User: A methionine on a helix stands out in this site on a bacterial DUF3788 domain-containing protein. How do substitutions in a 93-residue minibinder affect its fit there?

Target: MNWSEAFNANRQPSDDDIKAFIGQGKLLWSELFSYIDAAYQVKPKLAFSQCSAQPGWNVKYQKSGKSLCTLYPMEGFFIALVVVGAKEEETVEMALGTFTSYVQSLYRKTSFSCGGRWLMIEVREQPVLNDVKSLIAIRVRPKRLDVPQ

Starting binder: MKKLKLRITEAEFDDERFTVYRAEAEDDNGKFNPLNIVRRKDTGELYIIRVDPNGYIDMFKAKLKDDGTLELKDEDGTIYEFEVADEALRELR

Computed backbone of the complex, before any changes:
């Protein structure tokens, strides 16, 4: 049963429901939530999408009117949608060699449209999650977490 | 002023706008940590880019001095100098 069938518009999932569906990806999911809470001090909002490409409940994070990311639960992993706008483009391209080869390739094949590059990042492993954090940080400056860098 | 050892491990990326070198810099414990050096082809300017485990990206303009050291100043005004191995100098000059 896919995500939007398990939790239709009239059946909003709990945090535990999301983690149960994601399964082995839940530790990376939880880490991202903890990071955003600590670095940005914002709460997520759930929304149901009728979009055929990514139907069902997703998790949105925003700060000061800007999207930090949109998260889509998948079986075994999750997708993080992060936008690289015109203001972020040069910084991301200069830093591109710091990202995983997966994110580098995704960036290069994603065209600029509708105000940015809309990166649908499949988060299956820690290095990719680190790239998601970096991309969010380029778009919206985080609070430093008082940890040696 | 802090003086750190730096080595370039490989050229990572090269296109019409940028050349990116994967590098490593020694920390206070003698452990080498990854960073990138980026050359802007239109200006010849060098940047040092450091990514930490929490995803923060620091990007500092750097200057290759005539003596072969790579120098930057962080946001607190601390000056870092990187001793660059001779083979790496040929890549950066």
């Amino acid at each position: 049963m896919n995500w939007s069938e398990a939790f239709n518009a009239n059946r909003q999932p709990s945090d535990d429901d999301i983690k149960a569906f994601i399964g082995q990806g839940k530790l990376l999911w939880s880490e991202l939530f903890s990071y955003i809470d600590a670095a940005y001090q914002v709460k997520p909002k759930l929304a149901f999408s009728q979009c055929s490409a990514q139907p069902g409940w997703n998790v949105k994070y925003q700060k000061s009117g800007k999207s930090l990311c949109t998260l889509y639960p998948m079986e075994g992993f999750f997708i993080a949608l992060v936008v690289v706008g015109a203001k972020e483009e040069e910084t991301v391209e200069m830093a591109l060699g710091t990202f995983t080869s997966y994110v580098q390739s995704l960036y290069r094949k994603t065209s600029f449209s509708c105000g940015g590059r809309w990166l649908m990042i499949e988060v299956r492993e820690q290095p990719v999650l680190n790239d998601v954090k970096s991309l969010i940080a380029i778009r919206v400056r985080p609070k430093r977490l008082d940890v040696p860098q | 002023m802090k003086k750190l050892k730096l080595r370039i491990t490989e050229a990572e990326f090269d296109d019409e706008r940028f050349t990116v070198y994967r590098a490593e810099a020694e920390d206070d414990n003698g452990k080498f940590n990854p960073l990138n050096i980026v050359r802007r082809k239109d200006t010849g300017e060098l940047y040092i880019i450091r990514v930490d485990p929490n995803g923060y990206i620091d990007m500092f303009k750097a200057k290759l001095k005539d003596d072969g050291t790579l120098e930057l100043k962080d946001e607190d005004g601390t000056i870092y100098e990187f001793e660059v191995a001779d083979e790496a100098l040929r890549e950066l000059r």

Model: Every structure and outcome here is computed, and no binding has been measured. The binder starts with its sheet against the target's Met94, Ala95 and Thr98, with salt bridges to Glu90 and Glu93 alongside. Each trial changes the binder and is compared with the baseline, the best design so far.

User: What does isoleucine 49 to serine do?

Model: Computed binding goes down. Ile49, on strand 4, rests against the target's Met94 and Ala95, whereas the serine variant cannot be placed reliably. A small polar side chain probably leaves that hydrophobic patch poorly covered.

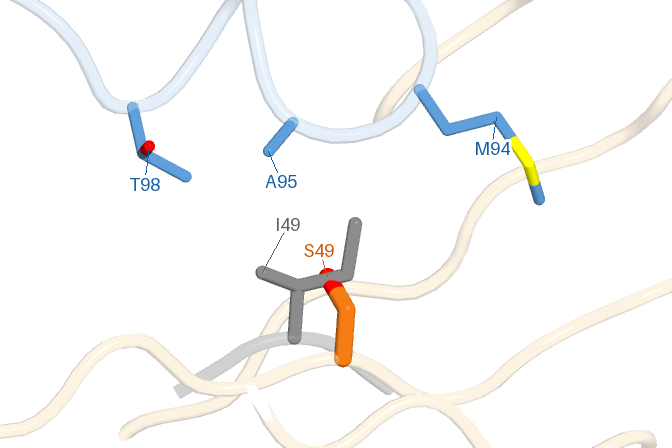
Isoleucine 49 to serine near Met94, Ala95 and Thr98, with the old side chain gray, the new one orange and target residues blue. These views use one predicted model apiece and draw its polar contacts as dashes; only those that persist from model to model count as bonds in the text.

User: And aspartate 52 to asparagine?

Model: Predicted affinity increases, making this the baseline. Asp52, on strand 4, only grazes the target's Arg144 and Gln149, and the neutral asparagine has no lasting contact. The binder shifts, its Phe13 leaving target Arg108 and its Tyr56 leaving target Lys143 and Arg144. These losses don't explain the gain.

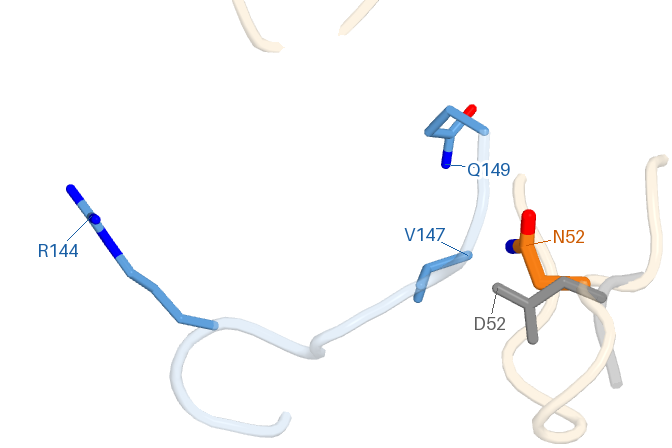
Aspartate 52 to asparagine, with target Arg144, Val147 and Gln149.

User: How about phenylalanine 13 to leucine with glycine 55 to arginine?

Model: The calculation favors the pair, and both carry forward. Position 13 makes no persistent contact either way. On strand 5, Arg55 keeps glycine's backbone hydrogen bond to the target's Ser134, adds hydrogen bonds to Ser134 and the Asn130 backbone, and lies along Lys133. That suggests arginine contributes, though this trial cannot separate the substitutions.

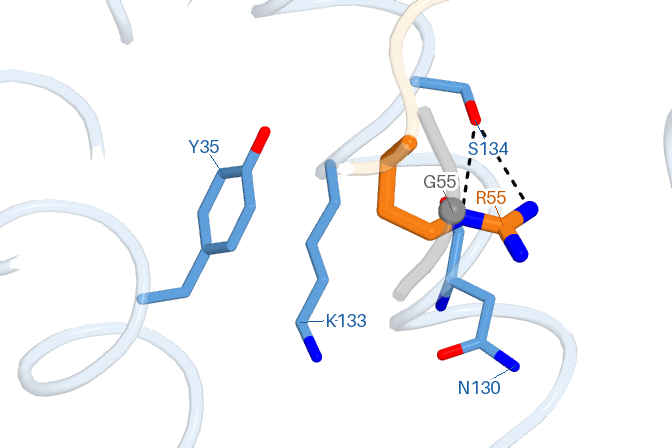
Glycine 55 to arginine, with target Tyr35, Asn130, Lys133 and Ser134.

User: What happens with phenylalanine 18 to arginine?

Model: It is expected to help, and joins the baseline. Like the ring, arginine reaches from strand 2 to the target's Glu93 and Met94, but it also forms a salt bridge with Glu93. The binder's Arg40 and Ile49 regain contact with Met94. Arginine plausibly suits this spot by offering a hydrocarbon stem and a charged tip.

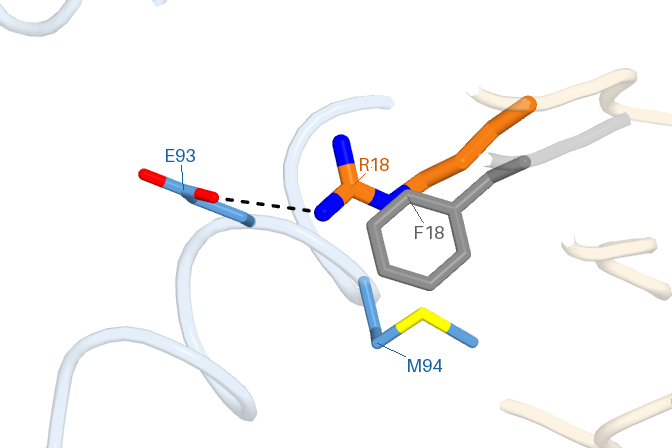
Phenylalanine 18 to arginine, with target Glu93 and Met94.

User: And arginine 17 to lysine?

Model: Computed binding holds steady, so Arg17 stays. Its salt bridge from a loop to the target's Glu93 dwindles to a faint contact with lysine. Perhaps the binder's Arg18 already satisfies that glutamate.

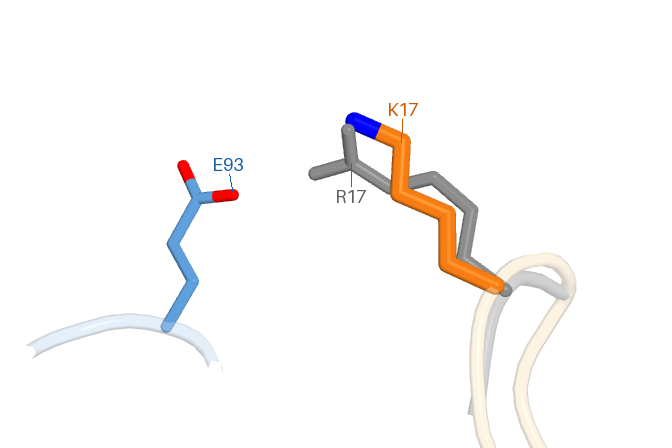
Arginine 17 to lysine, with target Glu93.

User: What about arginine 50 to leucine?

Model: Predicted affinity decreases sharply. Arg50, on strand 4, has no regular contact with the target, yet the leucine variant has no dependable placement. Arginine may support the binder's own sheet, but the contacts give no explanation.

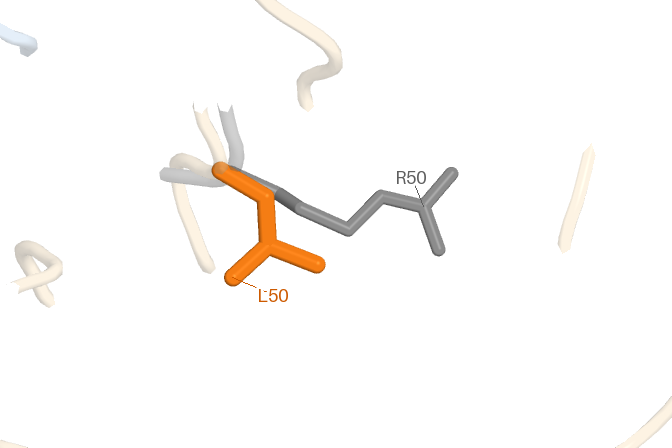
Arginine 50 to leucine, with no target residue close enough to draw.

User: Isoleucine 49 to valine together with arginine 55 to glutamate?

Model: The pair is strongly disfavored by the calculation, and the binding arrangement becomes uncertain. Valine shortens the side chain facing the target's Met94 and Ala95. Glutamate reverses a charge and cannot donate arginine's side-chain hydrogen bonds around target Asn130 and Ser134. Either could be responsible.

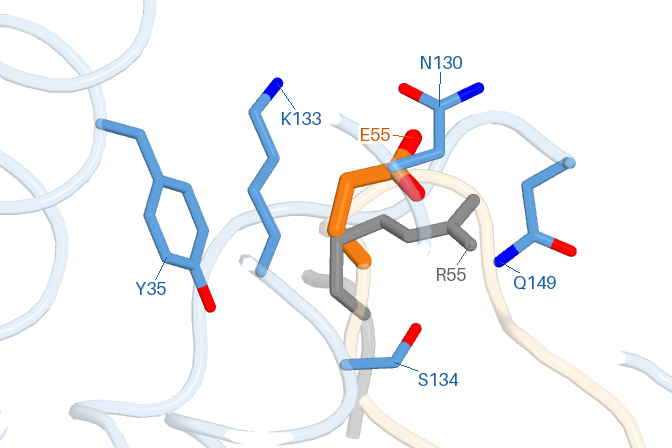
Arginine 55 to glutamate, with target Tyr35, Asn130, Lys133, Ser134 and Gln149.

User: Does glutamate 91 to arginine matter?

Model: Predicted affinity is essentially unchanged, and the baseline stands. Neither residue engages the target from this position on the binder's helix, which likely explains the tolerance.

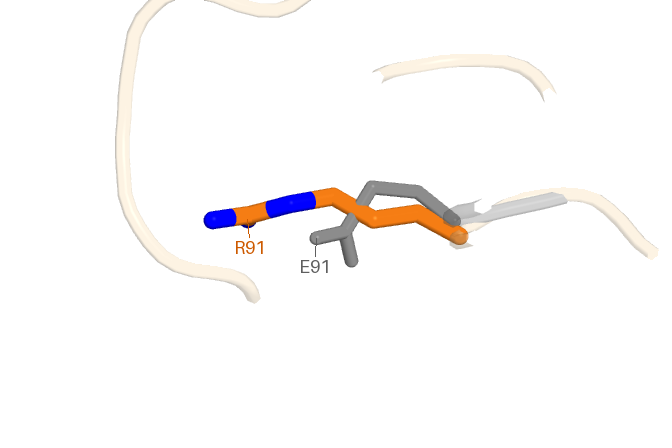
Glutamate 91 to arginine, with no target residue close enough to draw.

User: What of valine 20 to threonine plus tyrosine 56 to leucine?

Model: Computed binding goes up, and both enter the baseline. Position 20, on strand 2, stays out of contact. On strand 5, tyrosine touches the target's Ala137, Arg141 and Pro142, while leucine keeps only Pro142. Elsewhere, the binder's Asn36 replaces Arg22 in hydrogen bonding to the target's Gly97 backbone, and both Asn36 and Ile49 meet target Thr98. The sheet may sit better, though neither substitution can be credited alone.

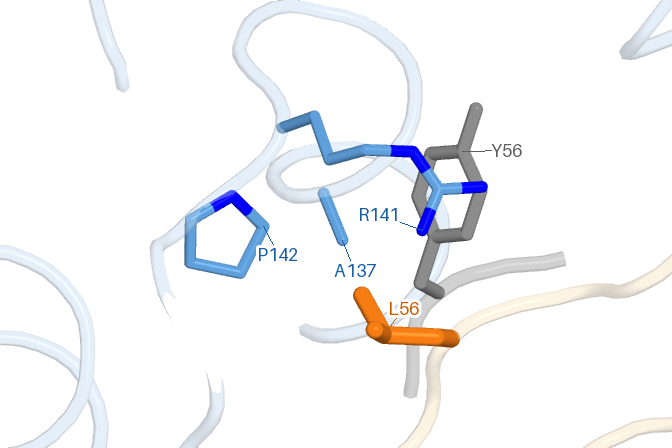
Tyrosine 56 to leucine, with target Ala137, Arg141 and Pro142.

User: And arginine 18 to phenylalanine with aspartate 58 to alanine?

Model: The calculation has no real preference, so neither is kept. Phe18 still covers the target's Glu93 and Met94 but forms no salt bridge, and position 58, on strand 5, makes no stable contact either way. The binder's Arg17 gains a bridge to target Glu90, possibly compensating.

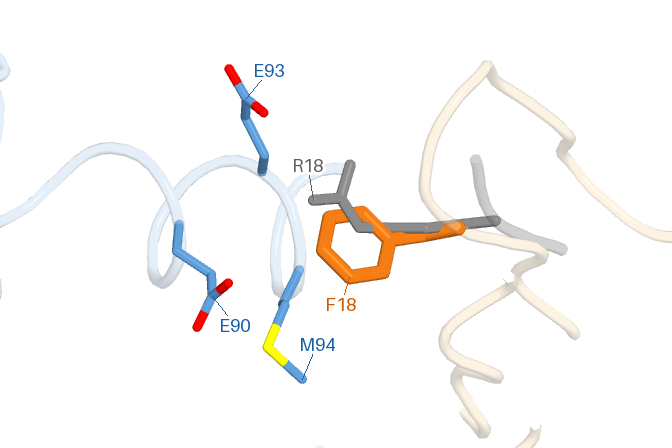
Arginine 18 to phenylalanine, with target Glu90, Glu93 and Met94.

User: Glutamate 75 to serine?

Model: It is expected to make little difference and is left out. This loop position holds no contact with the target, with or without its charge.

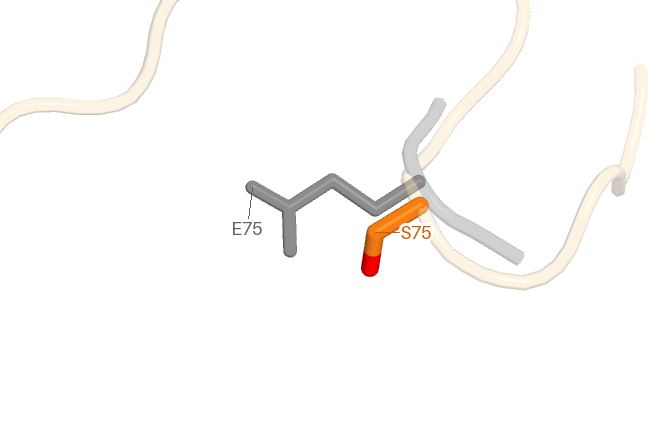
Glutamate 75 to serine, with no target residue close enough to draw.

User: How do valine 51 to isoleucine and asparagine 54 to glutamate fare?

Model: Computed binding goes down steeply. On strand 4, Ile51 still meets the target's Thr98, but the binder's Asn36 and Ile49 lose it, perhaps through crowding. In the loop, Asn54 rests on target Leu145, whereas glutamate only brushes it and brings a like charge near target Asp146. Their shares of the loss are unclear.

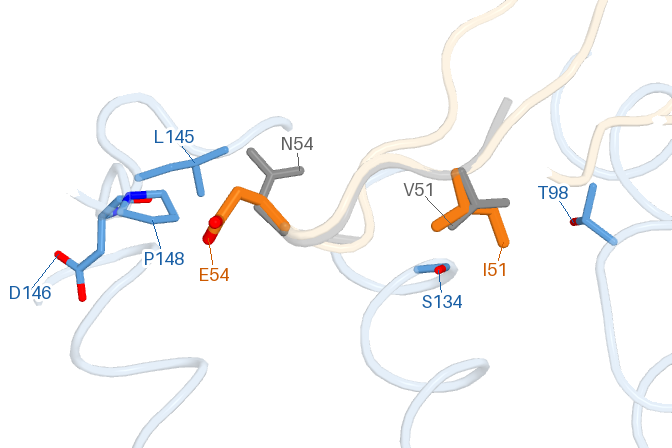
Asparagine 54 to glutamate and valine 51 to isoleucine, with target Thr98, Ser134, Leu145, Asp146 and Pro148.

User: What about arginine 55 to threonine?

Model: This is expected to hurt. Threonine keeps the backbone hydrogen bond to the target's Ser134 and still touches Asn130 and Lys133, but arginine's additional hydrogen bonds vanish. The binder's Ile57 also leaves target Phe99. Since this substitution comes alone, it supports a role for arginine's long, hydrogen-donating side chain.

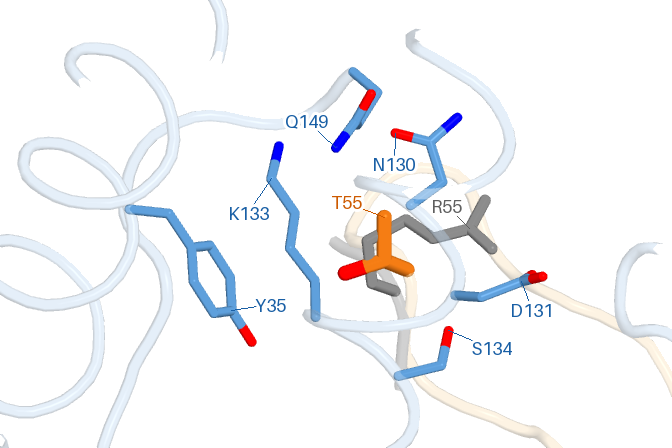
Arginine 55 to threonine, with target Tyr35, Asn130, Asp131, Lys133, Ser134 and Gln149.

User: Asparagine 36 to tyrosine with leucine 56 to glycine?

Model: Predicted affinity decreases greatly. On strand 3, tyrosine touches the target's Thr98 but loses asparagine's hydrogen bond to the Gly97 backbone, while glycine gives up leucine's contact with target Pro142. The binder shifts, breaking its Arg18 salt bridge. Added bulk at 36 or a looser strand at 56 could each be the cause.

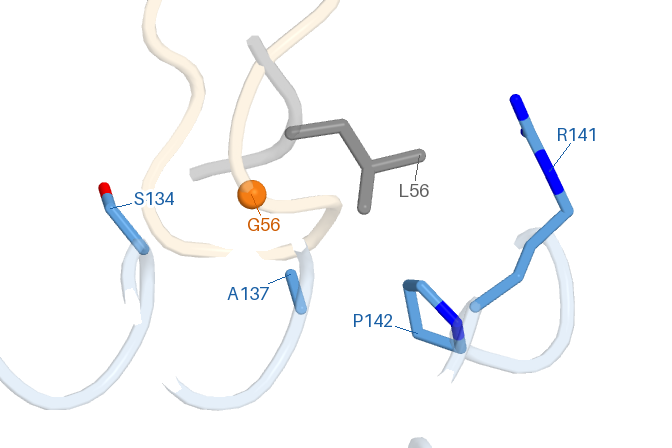
Leucine 56 to glycine, with target Ser134, Ala137, Arg141 and Pro142.

User: And arginine 18 to phenylalanine with aspartate 76 to arginine?

Model: Computed binding stays about level, and the baseline remains. Loop position 76 is out of contact throughout. Again Phe18 retains the packing without the bridge to the target's Glu93, while the binder's Arg17 picks up target Glu90. Arginine's advantage at 18 seems to depend on the surrounding design.

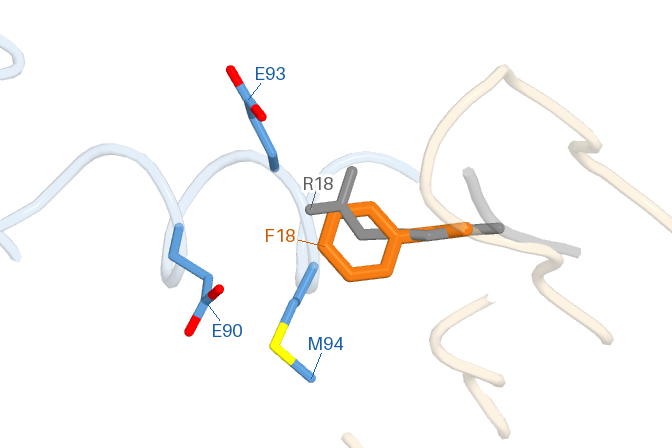
Arginine 18 to phenylalanine, with target Glu90, Glu93 and Met94.

User: Threonine 69 to isoleucine plus tyrosine 80 to asparagine?

Model: Predicted affinity hardly moves, so neither is adopted. These positions, on strands 7 and 8, do not engage the target before or after. The binder's Arg22 regains its hydrogen bond to the target's Gly97 backbone, without evident benefit.

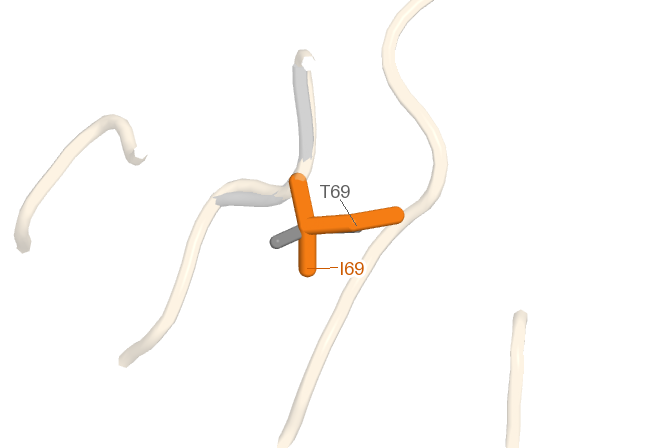
Threonine 69 to isoleucine, with no target residue close enough to draw.

User: What about valine 38 to isoleucine with valine 51 to isoleucine?

Model: The calculation heavily disfavors them. Position 38, on strand 3, still touches the target's Met94, and 51 still touches Thr98, but the binder's Asn36 loses its hold on target Gly97 and Thr98. The extra methyl groups may overfill a snug interface. Ile51 appears in both this and an earlier large loss, though never alone.

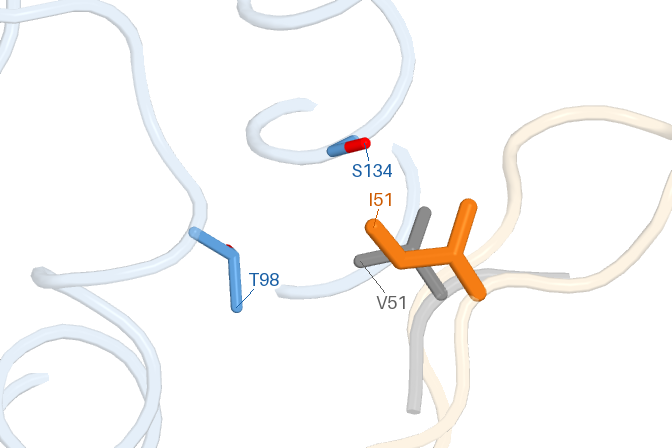
Valine 51 to isoleucine, with target Thr98 and Ser134.

User: Which design is best overall, and what does this target want?

Model: The best carries Leu13, Arg18, Thr20, Asn52, Arg55 and Leu56. Its predicted affinity is far above the start's, with a confidently modelled interface.

Final binder: MKKLKLRITEAELDDERRTTYRAEAEDDNGKFNPLNIVRRKDTGELYIIRVNPNRLIDMFKAKLKDDGTLELKDEDGTIYEFEVADEALRELR

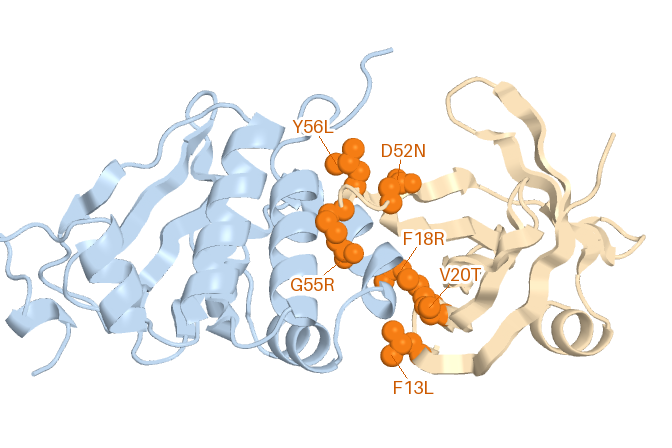
The final complex, with the target pale blue, the binder pale orange and side chains that differ from the start as orange spheres.

The predictions favor closely fitted hydrophobic side chains over the target's Met94, Ala95, Thr98 and Phe99, supplied by the binder's Val38, Tyr47, Ile49, Val51, Ile57 and Met59. Around that core, binder Arg17, Arg18 and Arg40 pair with target Glu93 and Glu90, although lysine is tolerated at 17, as is phenylalanine at 18 in the later pairs.

They also favor a long hydrogen-bond donor at binder position 55 for the target's Asn130 and Ser134. Binder Asn36 suits the target's Gly97 backbone, Leu56 its Pro142, and Asn54 its Leu145. Asparagine is preferred to aspartate at 52, for unclear reasons.

The calculations argue against serine at binder position 49, leucine at 50 and threonine at 55. On evidence from pairs only, they also discourage more bulk at 36, 38 or 51, valine at 49, glutamate at 54 or 55, and glycine at 56.